# Antibody variants against a PPOX class F420-dependent oxidoreductase

The target is a bacterial PPOX class F420-dependent oxidoreductase, possibly one domain of the full protein. Its binding site combines loops, a helix and nearby strands, and the binder is an antibody Fv.

Target sequence: MPSLDIPSEVAGFIASHRVARLATADAEGVPHAVPICYVFDGKCIYTALDLKPKRVQGRALKRVRNILQNPKVSLVIDDYSEDWSELAYVQLQGNAHLVDDGHEQKLAEALLREKYHQYETLLESGCTVIKITPTNVVSWGQAR

Starting design: VH: QITLKESGPTLVKPTQTLTLTCTFSGFLLNKPFEAISWIRQPPGKALEWLASIDKKDNKYYNPSLKSRLTVTKDTSKNQVVLTMTNMDPVDTATYYCARTYIGRFDYWGQGTLVTVSS VL: DIQMTQSPSSLSTSVGDRVTITCRASQDVDDYVAWYQQKPGKAPKLLIYDAKTLQSGVASRFSGSGSGTDFTFTISSLQPEDVATYFCQQSYGEPPTFGQGTKLEIK

The site includes target residues Arg55 to Gln69, which run from a loop into a helix, and patches around target Asp26, Leu98 and Gly126. Numbering is sequential along each chain, and binder residues are labelled heavy or light. All structures and binding effects here are computed, not measured. Each step alters the working design, meaning the best variant so far.

## 1. Heavy p.Ile102Asn + light p.Asp50Leu

Heavy Ile102 in CDR-H3 rests against target Leu68, while light Asp50 in CDR-L2 forms a salt bridge with target Arg65. Carrying both swaps, the antibody is probably a weaker binder than the starting design, which stays in place.

The variant cannot be placed reliably on the target. Losing a hydrophobic contact, a charge pair or both could be responsible, and this step cannot separate them.

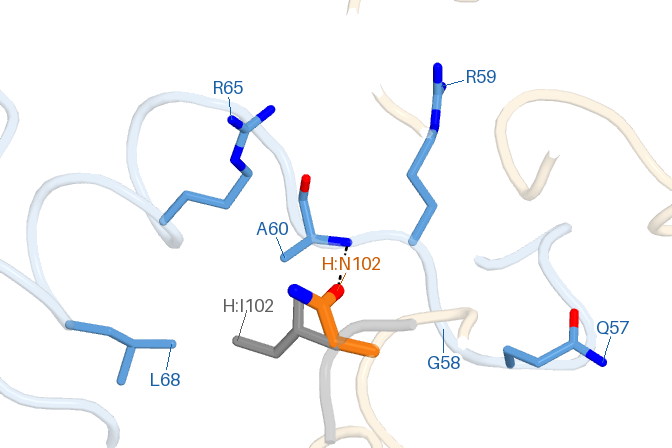
Heavy p.Ile102Asn is shown near target Gln57 to Ala60, Arg65 and Leu68, with the old side chain gray, the new one orange and target residues blue. Each close-up shows one of several predicted models, with close polar atoms joined by dashes; the text goes by what most predictions agree on, which may be fewer bonds.

## 2. Heavy p.Thr100Asn

Heavy Thr100 in CDR-H3 only grazes target Gln57. Within the binder, the change to asparagine greatly increases predicted affinity, and it enters the working design.

The asparagine lightly touches target Gln57 and Gly58. Heavy Phe33 gains contact with target Arg59 and heavy Ile102 with target Arg65, while heavy Lys56 leaves target Gly126. The asparagine's own contacts hardly explain so large a gain, so it may help by settling the neighbouring loops.

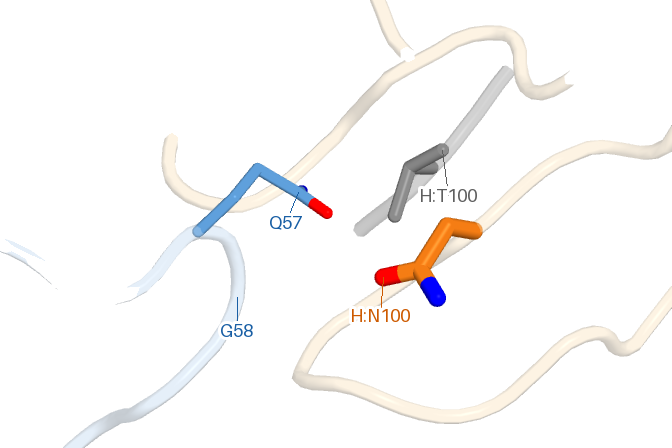
Heavy p.Thr100Asn is shown with target Gln57 and Gly58.

## 3. Heavy p.Ala35Glu

Heavy Ala35 in CDR-H1 sits against target Gln57. Introduced into the working design, glutamate produces a large loss in predicted binding, so alanine stays.

No dependable model of the complex emerges. A longer, charged side chain probably fits poorly in the space that holds alanine's methyl group.

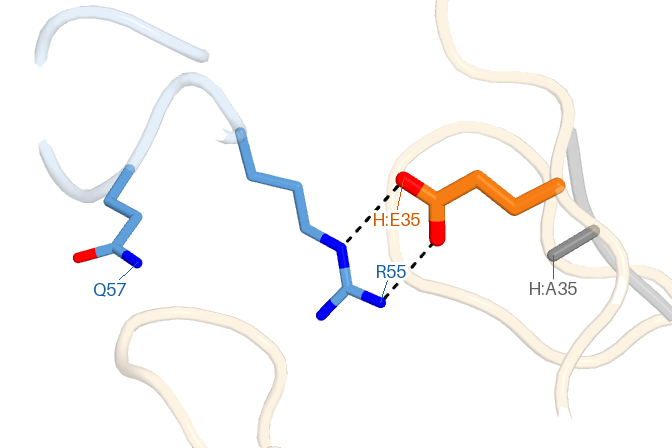
Heavy p.Ala35Glu is shown with target Arg55 and Gln57.

## 4. Light p.Asp50Leu

Light Asp50 lies against target Arg65 and pairs with its charge. If you make the leucine swap alone, predicted binding goes down sharply, and the working design keeps aspartate.

The variant's placement is uncertain. Leucine cannot form the salt bridge and presumably offers the arginine too little in exchange.

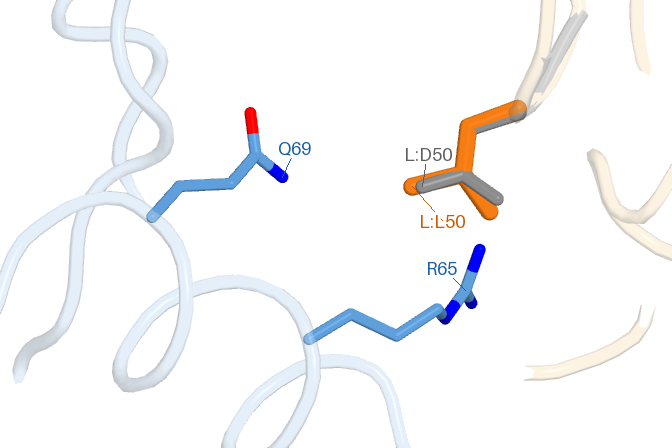
Light p.Asp50Leu is laid onto the earlier design's pose beside target Arg65 and Gln69.

## 5. Light p.Asp50Trp

The same light Asp50, partner of target Arg65, now becomes tryptophan. Carrying this swap, the antibody probably binds about as well as the working design, and the swap is not adopted.

Tryptophan lies against target Arg65 and Gln69, while heavy Ile102 loses its contact with that arginine. A broad aromatic ring can interact favorably with arginine's flat, charged end, which may repay the lost salt bridge in a way leucine cannot.

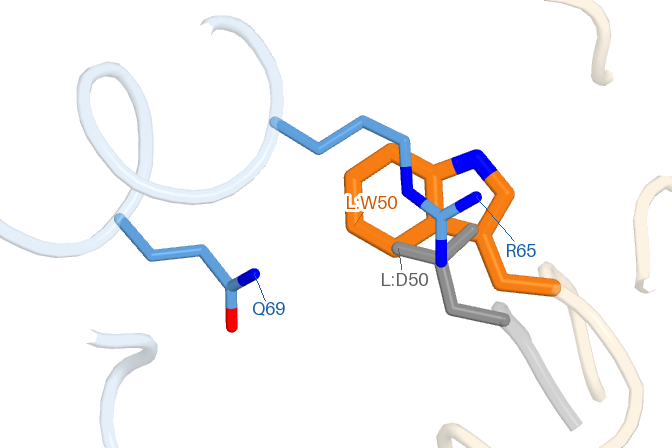
Light p.Asp50Trp is shown with target Arg65 and Gln69.

## 6. Light p.Tyr92Leu

Light Tyr92 in CDR-L3 leans on target Arg59 and hydrogen-bonds to it through its own backbone. Within the binder, the change to leucine greatly decreases predicted affinity and is dropped.

The prediction settles on no trustworthy arrangement. Leucine has the same backbone groups, so the loss likely traces to the tyrosine side chain, which may support the arginine or shape the binder's loop.

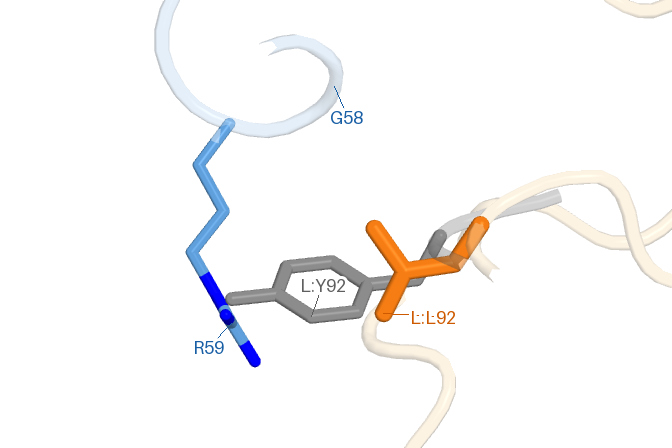
Light p.Tyr92Leu is shown with target Gly58 and Arg59.

## 7. Heavy p.Tyr101Glu

Heavy Tyr101 in CDR-H3 makes only glancing contact with target Leu68. Introduced into the working design, glutamate produces a large loss in computed binding, so tyrosine remains.

The glutamate finds no lasting partner on the target. Heavy Ile102 and light Tyr32 gain contact with target Ala60, but heavy Phe33 loses target Gly58 and Arg59, and heavy Ala35 loses target Gln57. These shifts suggest that the tyrosine helps position its neighbours despite touching little itself.

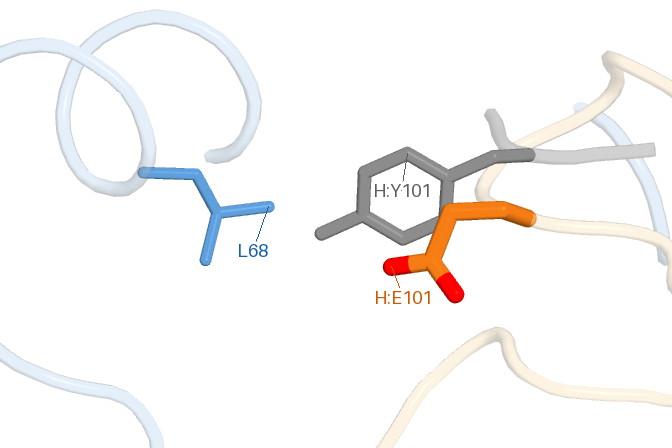
Heavy p.Tyr101Glu is shown with target Leu68.

## 8. Heavy p.Gly103Leu

Heavy Gly103 in CDR-H3 shares a backbone-to-backbone hydrogen bond with target Gly58. If you put leucine here, predicted binding goes down, so glycine is kept.

Leucine touches target Leu61 in place of that bond, and heavy Phe33 reaches target Leu49. However, heavy Ala35 leaves target Gln57, and target Arg59 loses both its contact with light Tyr32 and its hydrogen bond with light Tyr92. The added bulk probably displaces the target loop from its close fit.

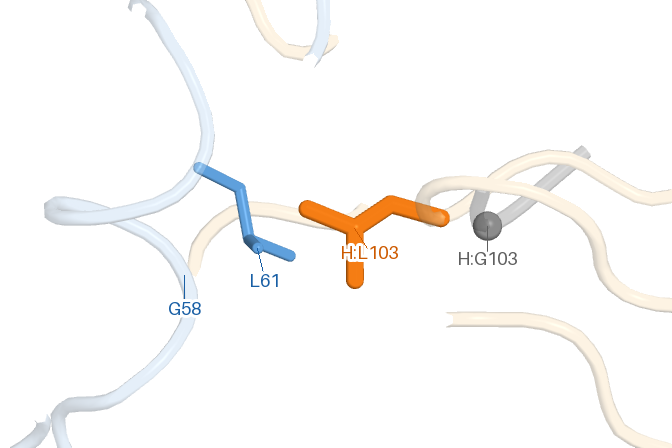
Heavy p.Gly103Leu is shown with target Gly58 and Leu61.

## 9. Heavy p.Asn100Asp + heavy p.Ile102Val

Heavy Asn100 brushes target Gln57 and Gly58, and heavy Ile102 rests on target Arg65 and Leu68. Carrying both swaps, the antibody is probably a much weaker binder than the working design, and the pair is set aside.

There is no reliable bound structure to inspect. A new charge close to the target backbone may be costly, but this step alone cannot distinguish that from the effect of shortening isoleucine.

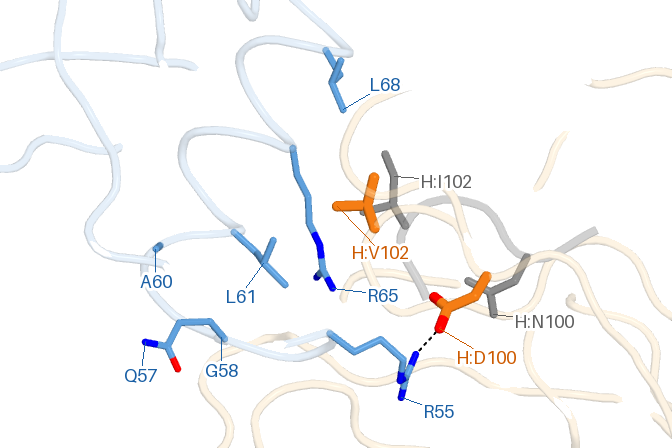
Heavy p.Asn100Asp + heavy p.Ile102Val is shown with target residues including Gln57, Gly58, Arg65 and Leu68.

## 10. Heavy p.Phe33Trp + heavy p.Tyr101Glu

Heavy Phe33 in CDR-H1 nestles among target Gly58, Arg59, Ala60, Val64 and Leu98, while heavy Tyr101 skims target Leu68. Within the binder, the double change greatly decreases predicted affinity and is not kept.

The new contacts cannot be assigned with confidence. The glutamate alone is very damaging in step 7 and could account for this result, leaving tryptophan's effect unknown.

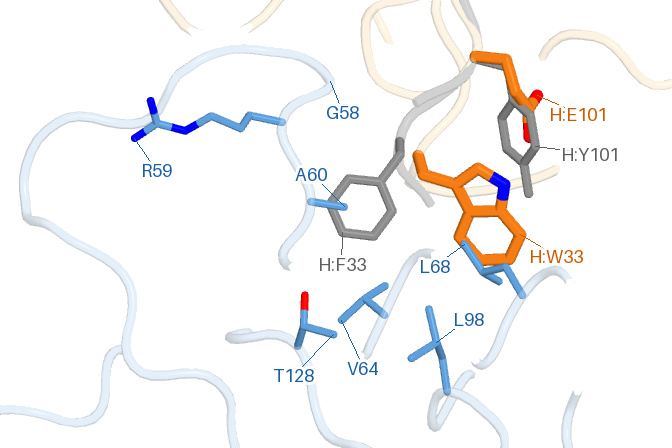
Heavy p.Phe33Trp + heavy p.Tyr101Glu is laid onto the earlier design's pose near target residues including Ala60, Val64, Leu68 and Leu98.

## 11. Heavy p.Phe33Ser

The ring of heavy Phe33 spans the target loop at Gly58 to Ala60 and the nonpolar target residues Val64 and Leu98. Introduced into the working design, serine produces a large loss in predicted binding, so phenylalanine stays.

No convincing binding arrangement is found. A small polar side chain probably leaves this largely hydrophobic patch unfilled.

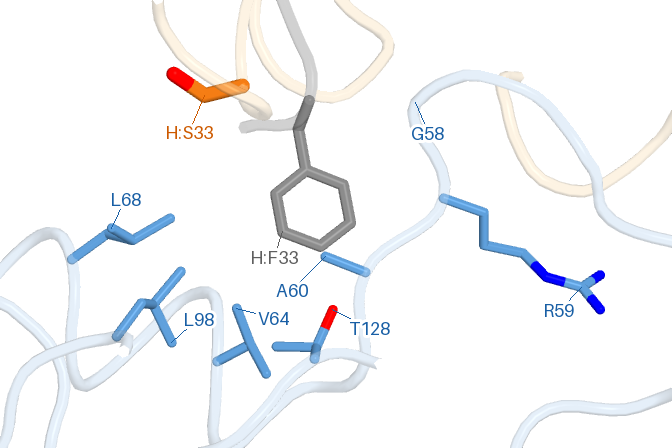
Heavy p.Phe33Ser is laid onto the earlier design's pose near target residues including Gly58, Arg59, Ala60, Val64 and Leu98.

## 12. Heavy p.Tyr60Thr

Heavy Tyr60 in CDR-H2 lies against target Gln57. If you swap it for threonine, predicted binding falls steeply, and the working design is unchanged.

How this variant would sit on the target is unclear. Threonine likely lacks the reach and flat surface needed to cover the glutamine.

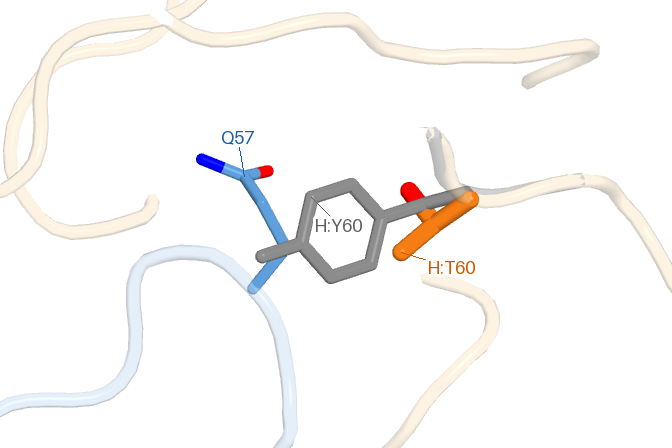
Heavy p.Tyr60Thr is laid onto the earlier design's pose beside target Gln57.

## 13. Light p.Thr53Phe

Light Thr53 in CDR-L2 just reaches target Gln69. Carrying phenylalanine here, the antibody is probably a stronger binder than the working design, and the swap is carried forward.

The ring contacts target Asp26, Glu28 and Gln69, and neighbouring light Lys52 gains a salt bridge with target Glu28. The larger side chain seems to fill unused space and may steady that charge pair.

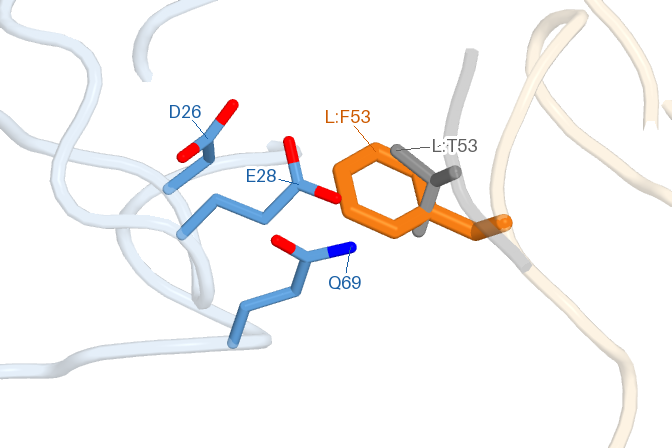
Light p.Thr53Phe is shown with target Asp26, Glu28 and Gln69.

## 14. Heavy p.Ile102Val + light p.Ser91Asp

Heavy Ile102 contacts target Arg65 and Leu68, while light Ser91 in CDR-L3 has faint contact with target Val56 and Arg59. Within the binder, the paired change increases predicted affinity, and both swaps join the working design.

Valine keeps only the contact with target Leu68, and the aspartate forms a salt bridge with target Arg65. That arginine gives up its salt bridge with light Asp31 and its hydrogen bond with light Tyr32. Meanwhile, target Lys62 pairs with light Asp30, and its backbone hydrogen-bonds to light Tyr32. The smaller valine may let the arginine turn toward the new acid, but neither swap is tested alone, so the credit belongs to the pair.

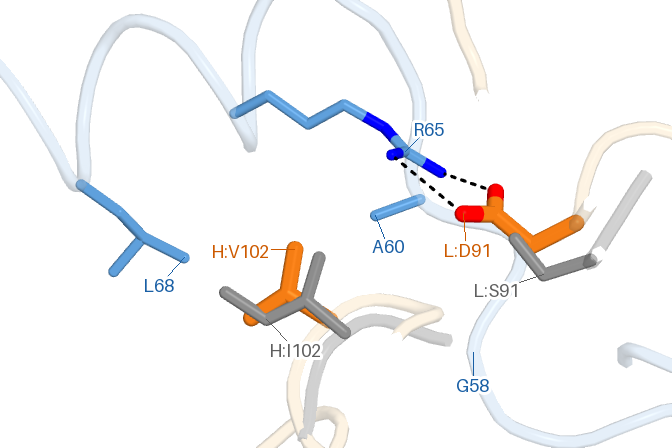
Heavy p.Ile102Val + light p.Ser91Asp is shown with target Gly58, Ala60, Arg65 and Leu68.

## The resulting design

The best design overall carries heavy p.Thr100Asn + heavy p.Ile102Val + light p.Thr53Phe + light p.Ser91Asp. It is predicted to bind far better than the start, and its interface is modelled with confidence.

Final sequence: VH: QITLKESGPTLVKPTQTLTLTCTFSGFLLNKPFEAISWIRQPPGKALEWLASIDKKDNKYYNPSLKSRLTVTKDTSKNQVVLTMTNMDPVDTATYYCARNYVGRFDYWGQGTLVTVSS VL: DIQMTQSPSSLSTSVGDRVTITCRASQDVDDYVAWYQQKPGKAPKLLIYDAKFLQSGVASRFSGSGSGTDFTFTISSLQPEDVATYFCQQDYGEPPTFGQGTKLEIK

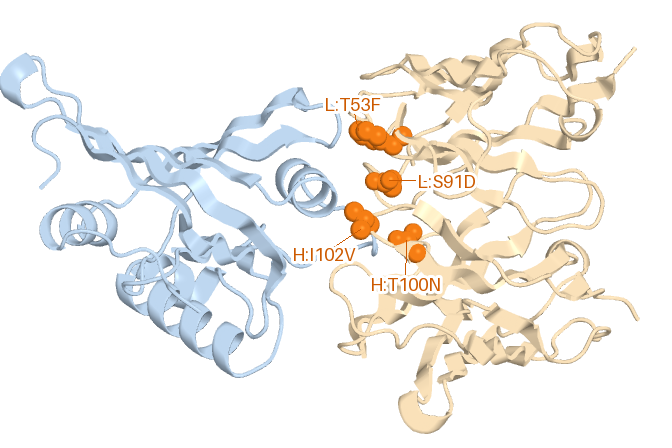
The whole final complex is shown with the target pale blue, the binder pale orange and the side chains that differ from the start as orange spheres.

## What this target wants from a binder

The predictions favor acidic side chains facing the target helix, with light Asp50 and Asp91 at target Arg65 and light Asp30 and Asp31 at target Lys62. Tryptophan is tolerated at light 50. In the final model, light Lys52 pairs with target Asp26 and Glu28, and heavy Lys55 with target Asp100 and Asp101, although no step tests these lysines or the CDR-L1 acids.

They also favor aromatic rings: heavy Phe33 on target Ala60, Val64 and Leu98, heavy Tyr60 along target Arg55 to Gln57, light Tyr92 beside target Arg59, and light Phe53 between target Glu28 and Gln69. In heavy CDR-H3, the preferred set is asparagine at 100, tyrosine at 101, an aliphatic residue at 102 against target Leu68, and glycine at 103.

The swaps to avoid, by these predictions, are those that trade the interface aromatics for smaller side chains, put leucine at light 50 or add bulk at heavy 103. Although the site is rich in basic residues, negative charge is not welcome everywhere: glutamate is disfavored at heavy 35 and 101, and aspartate at heavy 100 is suspect.